The starting design is a helical minibinder of 92 residues, set against AlsR, the transcriptional regulator of the alpha-acetolactate operon in Vibrio cholerae. All structures and effects described here come from computer prediction, and none has been measured.

Target sequence: MCQLHETIPDLQLIAVEHPMPELARMIQEKQLDIAFMRLPCYASEALRRKILFDDPFVAVIPAVHTLAEVEKIQLIQLNHENVLMFPREVGPALYDNIEAAFSAAGVNIARSYAAPQLRTAITMAQAGFGIAIVPLSLTDHLDHSVVVKTIQDMPFVSQVAIVSDAGHHHPLLNRCIACMGE

Starting binder sequence: SEEEFLKEQGEKFFKAILILLKELGLDKAEIESQVKDLAQVAKQIGGGDKIKKQFLKPFEKDKGKLEEKISKKDAEAIKNLFLKAVKELAAQ

The binder lays its first two helices against the target. From helix 1, Phe5 rests on the target's Arg111, Lys12 and Phe13 meet the loop containing Gly128 and Phe129, and Lys15, Ile19 and Leu20 line the target helix carrying Thr123, Gln126 and Ala127.

From helix 2, Ser33, Asp37 and Gln40 meet the target's Pro116 and Gln117 loop, with Asp37 also reaching Thr120. Leu38 and Val41 cover the target's Met124, and Gln44 hydrogen bonds to the backbone of its Ala114. Each mutant is compared with the reference, meaning the best design so far.

Lys69, in binder helix 3, has no steady contact with the target. Does predicted binding go down after changing lysine 69 to phenylalanine?

Result: Yes, it goes down sharply, and the mutant has no reliable modelled position on the target. The contacts do not explain this. An aromatic ring in place of a charged side chain may disturb the binder's own fold.

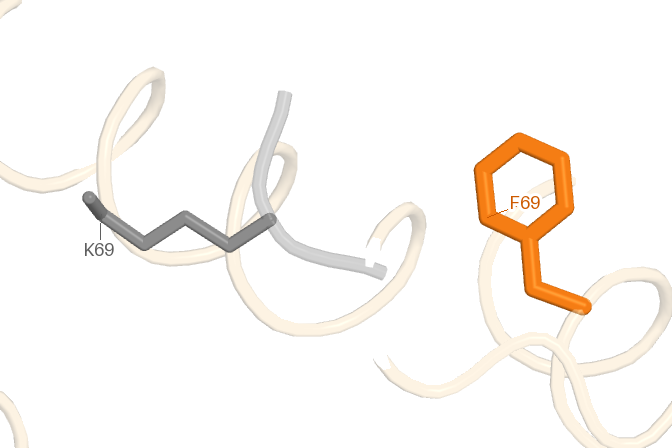
Lysine 69 to phenylalanine, with the old side chain gray, the new one orange, and no target residue (blue in these close-ups) near enough to draw. Dashes in these pictures mark polar contacts in a single prediction; only those that persist from model to model count as bonds in the text.

Gly48 sits in a binder loop and makes no lasting target contact. Suppose someone changes glycine 48 to threonine. Would that be an upgrade for predicted binding?

Result: No, more of a wash. Thr48 also stays clear of the target, and the loop apparently tolerates a less flexible residue. The reference keeps glycine.

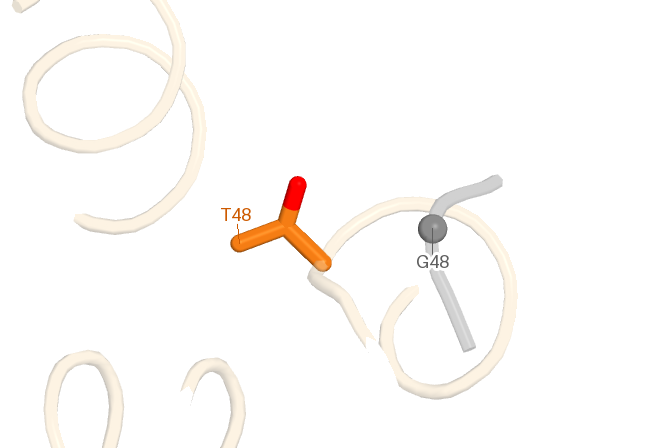
Glycine 48 to threonine, with no target residue close enough to show.

The binder's Lys12, in helix 1, lies against the target's Gly128 and Phe129 and hydrogen bonds to the Gly128 backbone. Is the lysine 12 to leucine mutant a stronger predicted binder than the reference?

Result: No, far weaker, with no dependable placement on the target. Leucine offers a hydrophobic surface but has no side-chain donor, so losing the hydrogen bond is a likely cause.

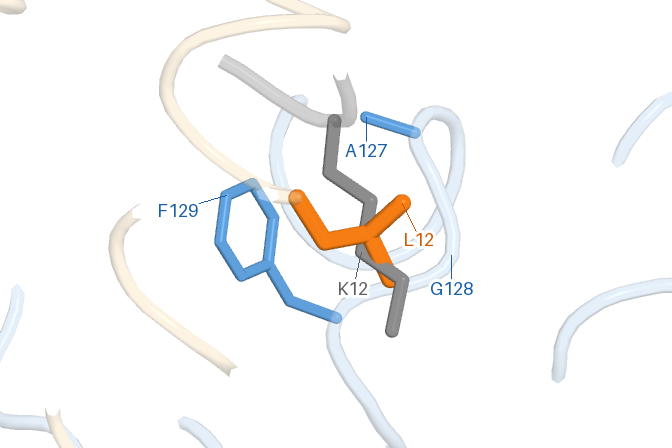
Lysine 12 to leucine, beside the target's Ala127, Gly128 and Phe129.

Ala16, in binder helix 1, only grazes the target's Thr123 and Ala127. How does alanine 16 to asparagine rate as a modification to predicted binding?

Result: Very harmful, most likely. The complex no longer takes a well-defined arrangement. Alanine's light contact may reflect a tight space between helices, with little room for a larger, polar amide.

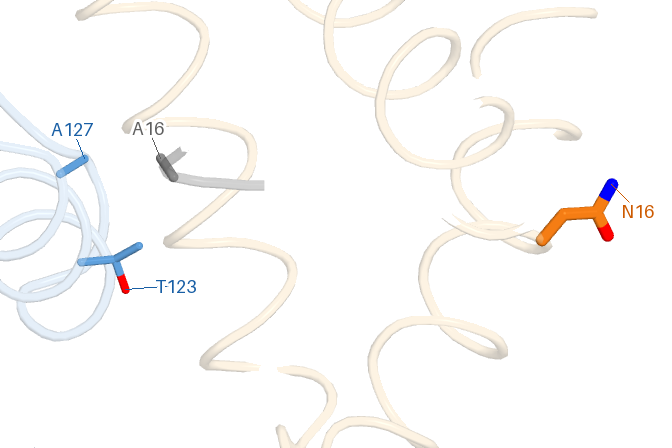
Alanine 16 to asparagine, with the target's Thr123 and Ala127.

At the same spot facing Thr123 and Ala127, is the effect of alanine 16 to glutamine on predicted affinity positive, negative, or null?

Result: Strongly negative, again without a trustworthy binding position. Glutamine is longer and more flexible than asparagine, yet it fares poorly too. Both outcomes suggest that this site needs a small, nonpolar side chain.

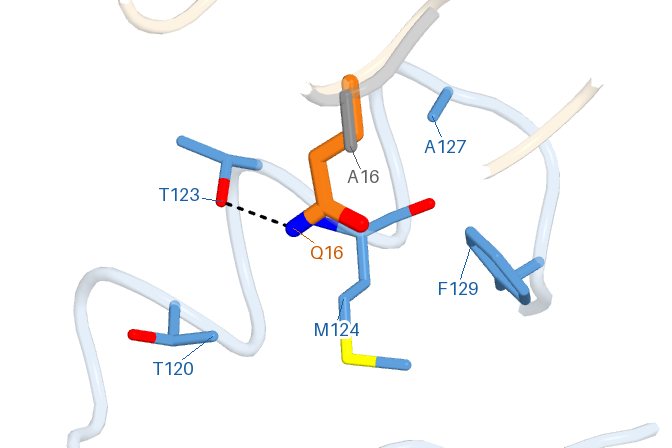
Alanine 16 to glutamine, among the target's Thr120, Thr123, Met124, Ala127 and Phe129.

The reference still has Lys12, touching the target's Phe129 and hydrogen bonding to its Gly128 backbone. Does lysine 12 to isoleucine compromise predicted binding?

Result: Yes, severely, and the binder finds no convincing placement. Like leucine, isoleucine is shorter than lysine and lacks its amine. The shared outcome suggests that hydrophobic contact cannot replace lysine's reach and polar tip.

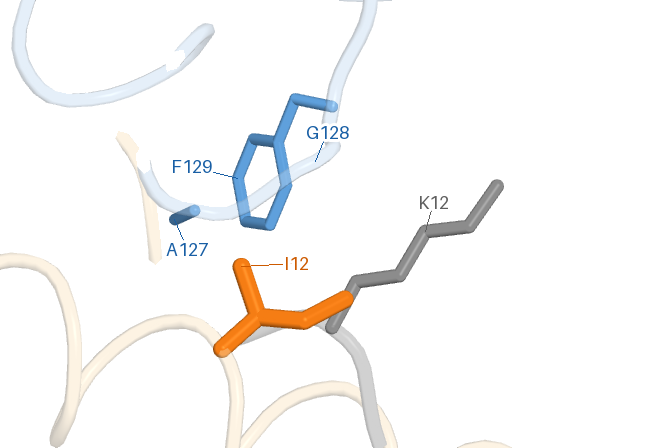
Lysine 12 to isoleucine, near the target's Ala127, Gly128 and Phe129.

Leu38, in binder helix 2, nestles against the target's Thr120 and Met124. After changing leucine 38 to tryptophan, does predicted binding go down?

Result: Yes, it falls a long way, and the modelled docking becomes uncertain. Tryptophan is largely hydrophobic too, but its rigid double ring is probably too bulky for the space leucine fills.

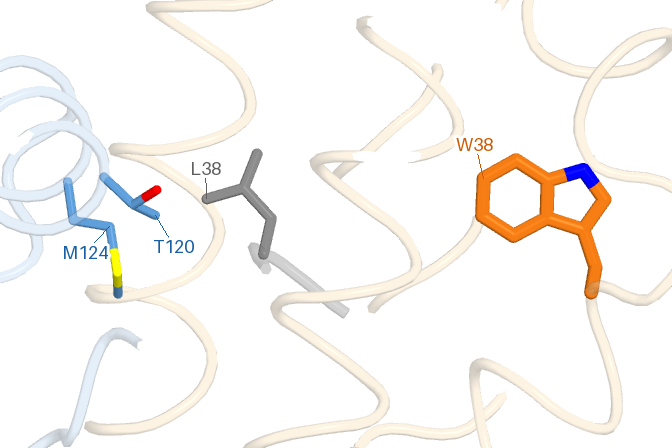
Leucine 38 to tryptophan, facing the target's Thr120 and Met124.

Lys87, in binder helix 4, has no consistent contact with the target. Suppose the substitution is lysine 87 to glutamate. Would that upgrade predicted binding?

Result: Yes, an upgrade, and this mutant becomes the reference. Glu87 does not touch the target either, but the binder's Gln34 gains a hydrogen bond to the target's Thr123. The charge reversal may subtly shift the binder's helices, though the contacts do not show how the two changes are linked.

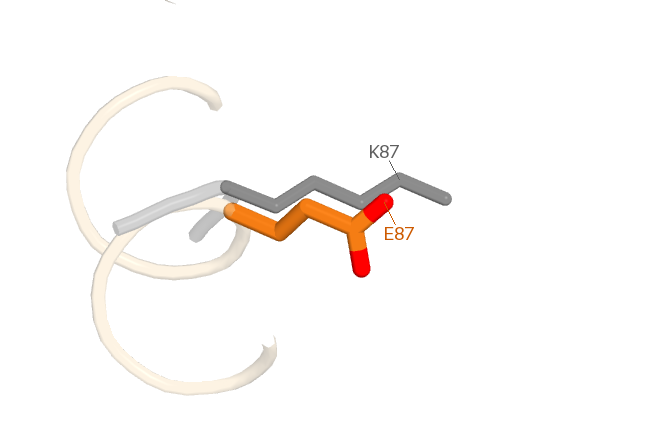
Lysine 87 to glutamate, with no target residue within drawing range.

Phe5, early in binder helix 1, leans on the target's Arg111. Is the phenylalanine 5 to tyrosine mutant expected to bind more strongly than the reference, which now carries Glu87?

Result: No, the two are about equivalent. Tyr5 keeps the contact with Arg111 and adds hydrogen bonds to the target's Arg111 and Tyr113. These may do little more than replace bonds to water. Phenylalanine stays.

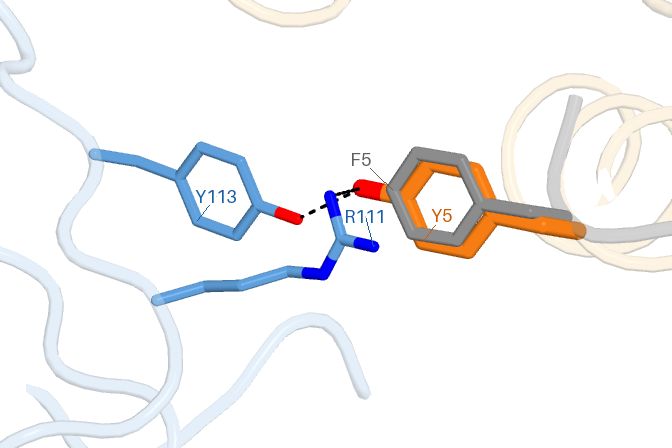
Phenylalanine 5 to tyrosine, with the target's Arg111 and Tyr113.

In the reference, Ile45 of binder helix 2 sits against the target's Tyr113. How does isoleucine 45 to leucine rate for predicted binding?

Result: Neutral, most likely. Leu45 only brushes the target's Arg111 and Tyr113, but the looser contact has no clear cost. An aliphatic side chain of the same size seems sufficient, and the reference retains isoleucine.

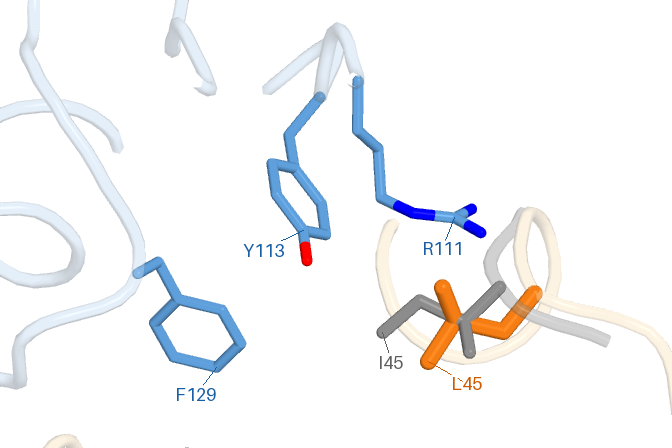
Isoleucine 45 to leucine, near the target's Arg111, Tyr113 and Phe129.

Ile19, in binder helix 1, touches the target's Thr123, Gln126 and Ala127. Is the effect of isoleucine 19 to valine on computed affinity positive, negative, or null?

Result: Positive, so Val19 joins Glu87 in the new reference. Valine keeps the contacts with Thr123 and Gln126 and gives up the one with Ala127. Being one carbon smaller, it may let the two helices settle together more comfortably.

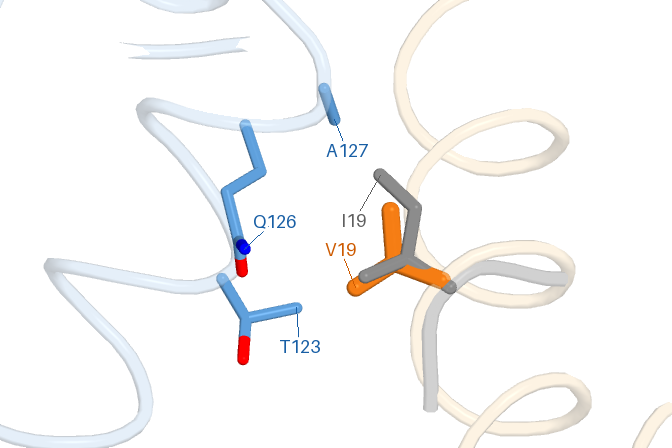
Isoleucine 19 to valine, against the target's Thr123, Gln126 and Ala127.

The binder's Leu38 still covers the target's Thr120 and Met124. Does leucine 38 to glutamate compromise predicted binding relative to this reference?

Result: Yes, it compromises it heavily, leaving no reliable arrangement of the complex. Glutamate would bring a negative charge against a methionine and a threonine. Shielding that charge from water without a countercharge is probably costly.

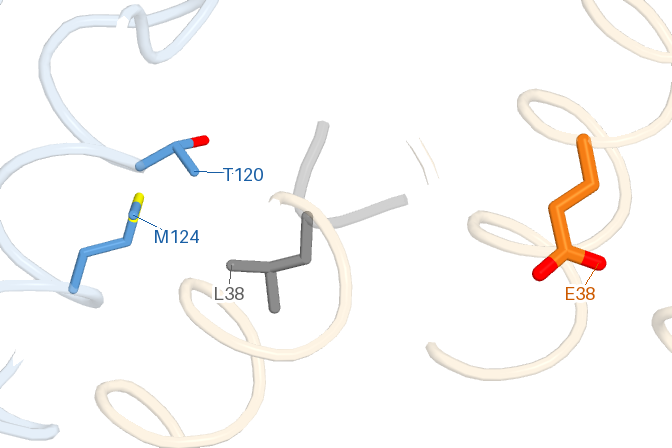
Leucine 38 to glutamate, opposite the target's Thr120 and Met124.

The binder's Ile45 remains in contact with the target's Tyr113. Does predicted binding go down with isoleucine 45 to phenylalanine?

Result: Yes, it goes down. Phe45 still meets Tyr113, so the contacts alone do not account for the drop. Since leucine is tolerated here, the larger, flat ring may simply fit less well than a compact aliphatic group.

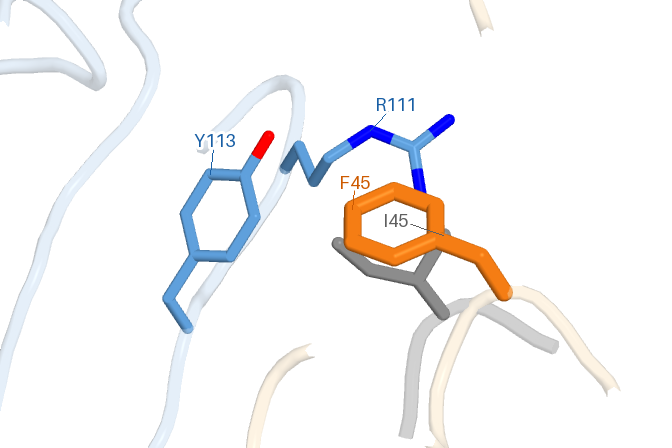
Isoleucine 45 to phenylalanine, beside the target's Arg111 and Tyr113.

In the reference, Gln9 of binder helix 1 hydrogen bonds to the target's Tyr113. Suppose someone changes glutamine 9 to tryptophan. Would predicted binding get an upgrade?

Result: No, a downgrade. Trp9 presses against the target's Tyr113 and Phe129, but the hydrogen bond is gone. Elsewhere, the binder's Glu23 comes close to the target's Asp143, pairing two negative charges. Either change could outweigh the added aromatic contact.

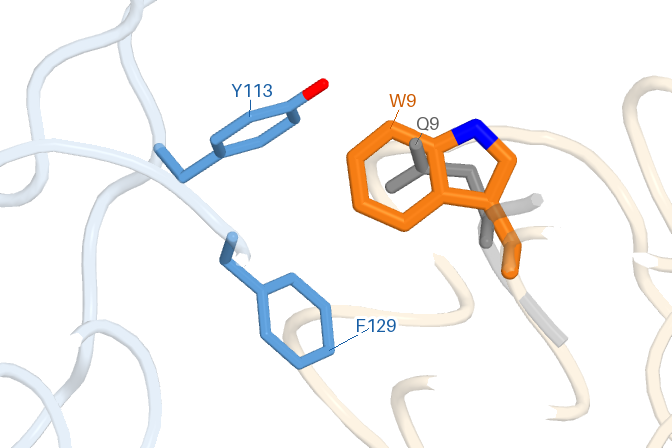
Glutamine 9 to tryptophan, with the target's Tyr113 and Phe129.

The binder's Leu38 lies on the target's Thr120 and Met124. Is the leucine 38 to asparagine mutant a stronger predicted binder than the reference?

Result: No, much weaker, and its placement on the target is uncertain. Asparagine is uncharged and fairly close to leucine in shape, which points to polarity as the problem. Together with tryptophan and glutamate, it suggests that this site needs both hydrophobic character and moderate size.

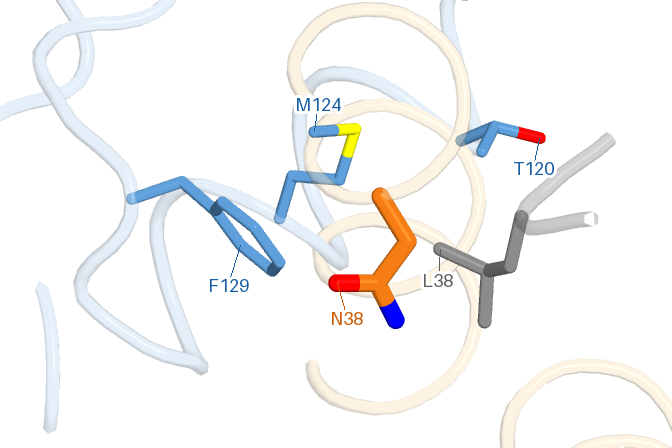
Leucine 38 to asparagine, near the target's Thr120, Met124 and Phe129.

The best design overall carries two substitutions, lysine 87 to glutamate and isoleucine 19 to valine. It is predicted to bind far better than the starting design, with a confidently modelled interface.

Final binder sequence: SEEEFLKEQGEKFFKAILVLLKELGLDKAEIESQVKDLAQVAKQIGGGDKIKKQFLKPFEKDKGKLEEKISKKDAEAIKNLFLKAVEELAAQ

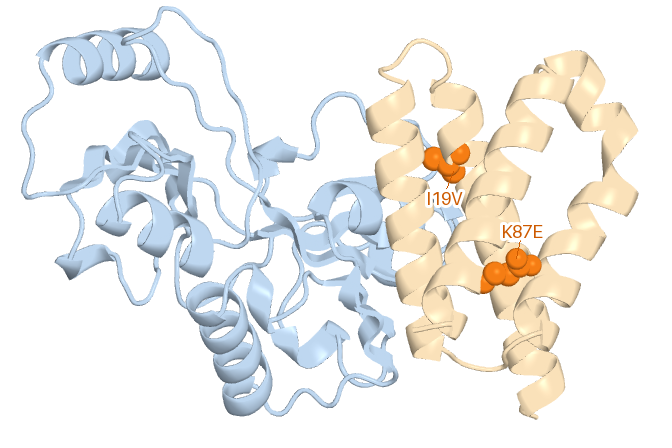
The whole final complex, with the target pale blue, the binder pale orange, and the changed side chains, Val19 and Glu87, as orange spheres.

What does this target want from a binder? The predictions favor a close, mostly nonpolar fit along the target helix from Thr120 to Ala127. On the binder, that means leucine at 38, a small alanine at 16, and valine over isoleucine at 19. Phe13, Leu20 and Val41 add to the modelled packing, though they are not varied here.

Around that patch, the predictions favor lysine at binder position 12 for the target's Gly128 backbone and glutamine at 9 for its Tyr113. The binder's Ser33, Gln34, Asp37 and Gln44 supply further hydrogen bonds whose individual worth is untested. Position 5 accepts phenylalanine or tyrosine, and position 45 accepts isoleucine or leucine.

The substitutions to avoid, by these predictions, are amides at 16, polar or charged residues at 38, branched hydrophobic residues at 12, and larger rings at 9, 38 and 45. Positions away from the target also matter, with glutamate favored at 87 and phenylalanine strongly disfavored at 69.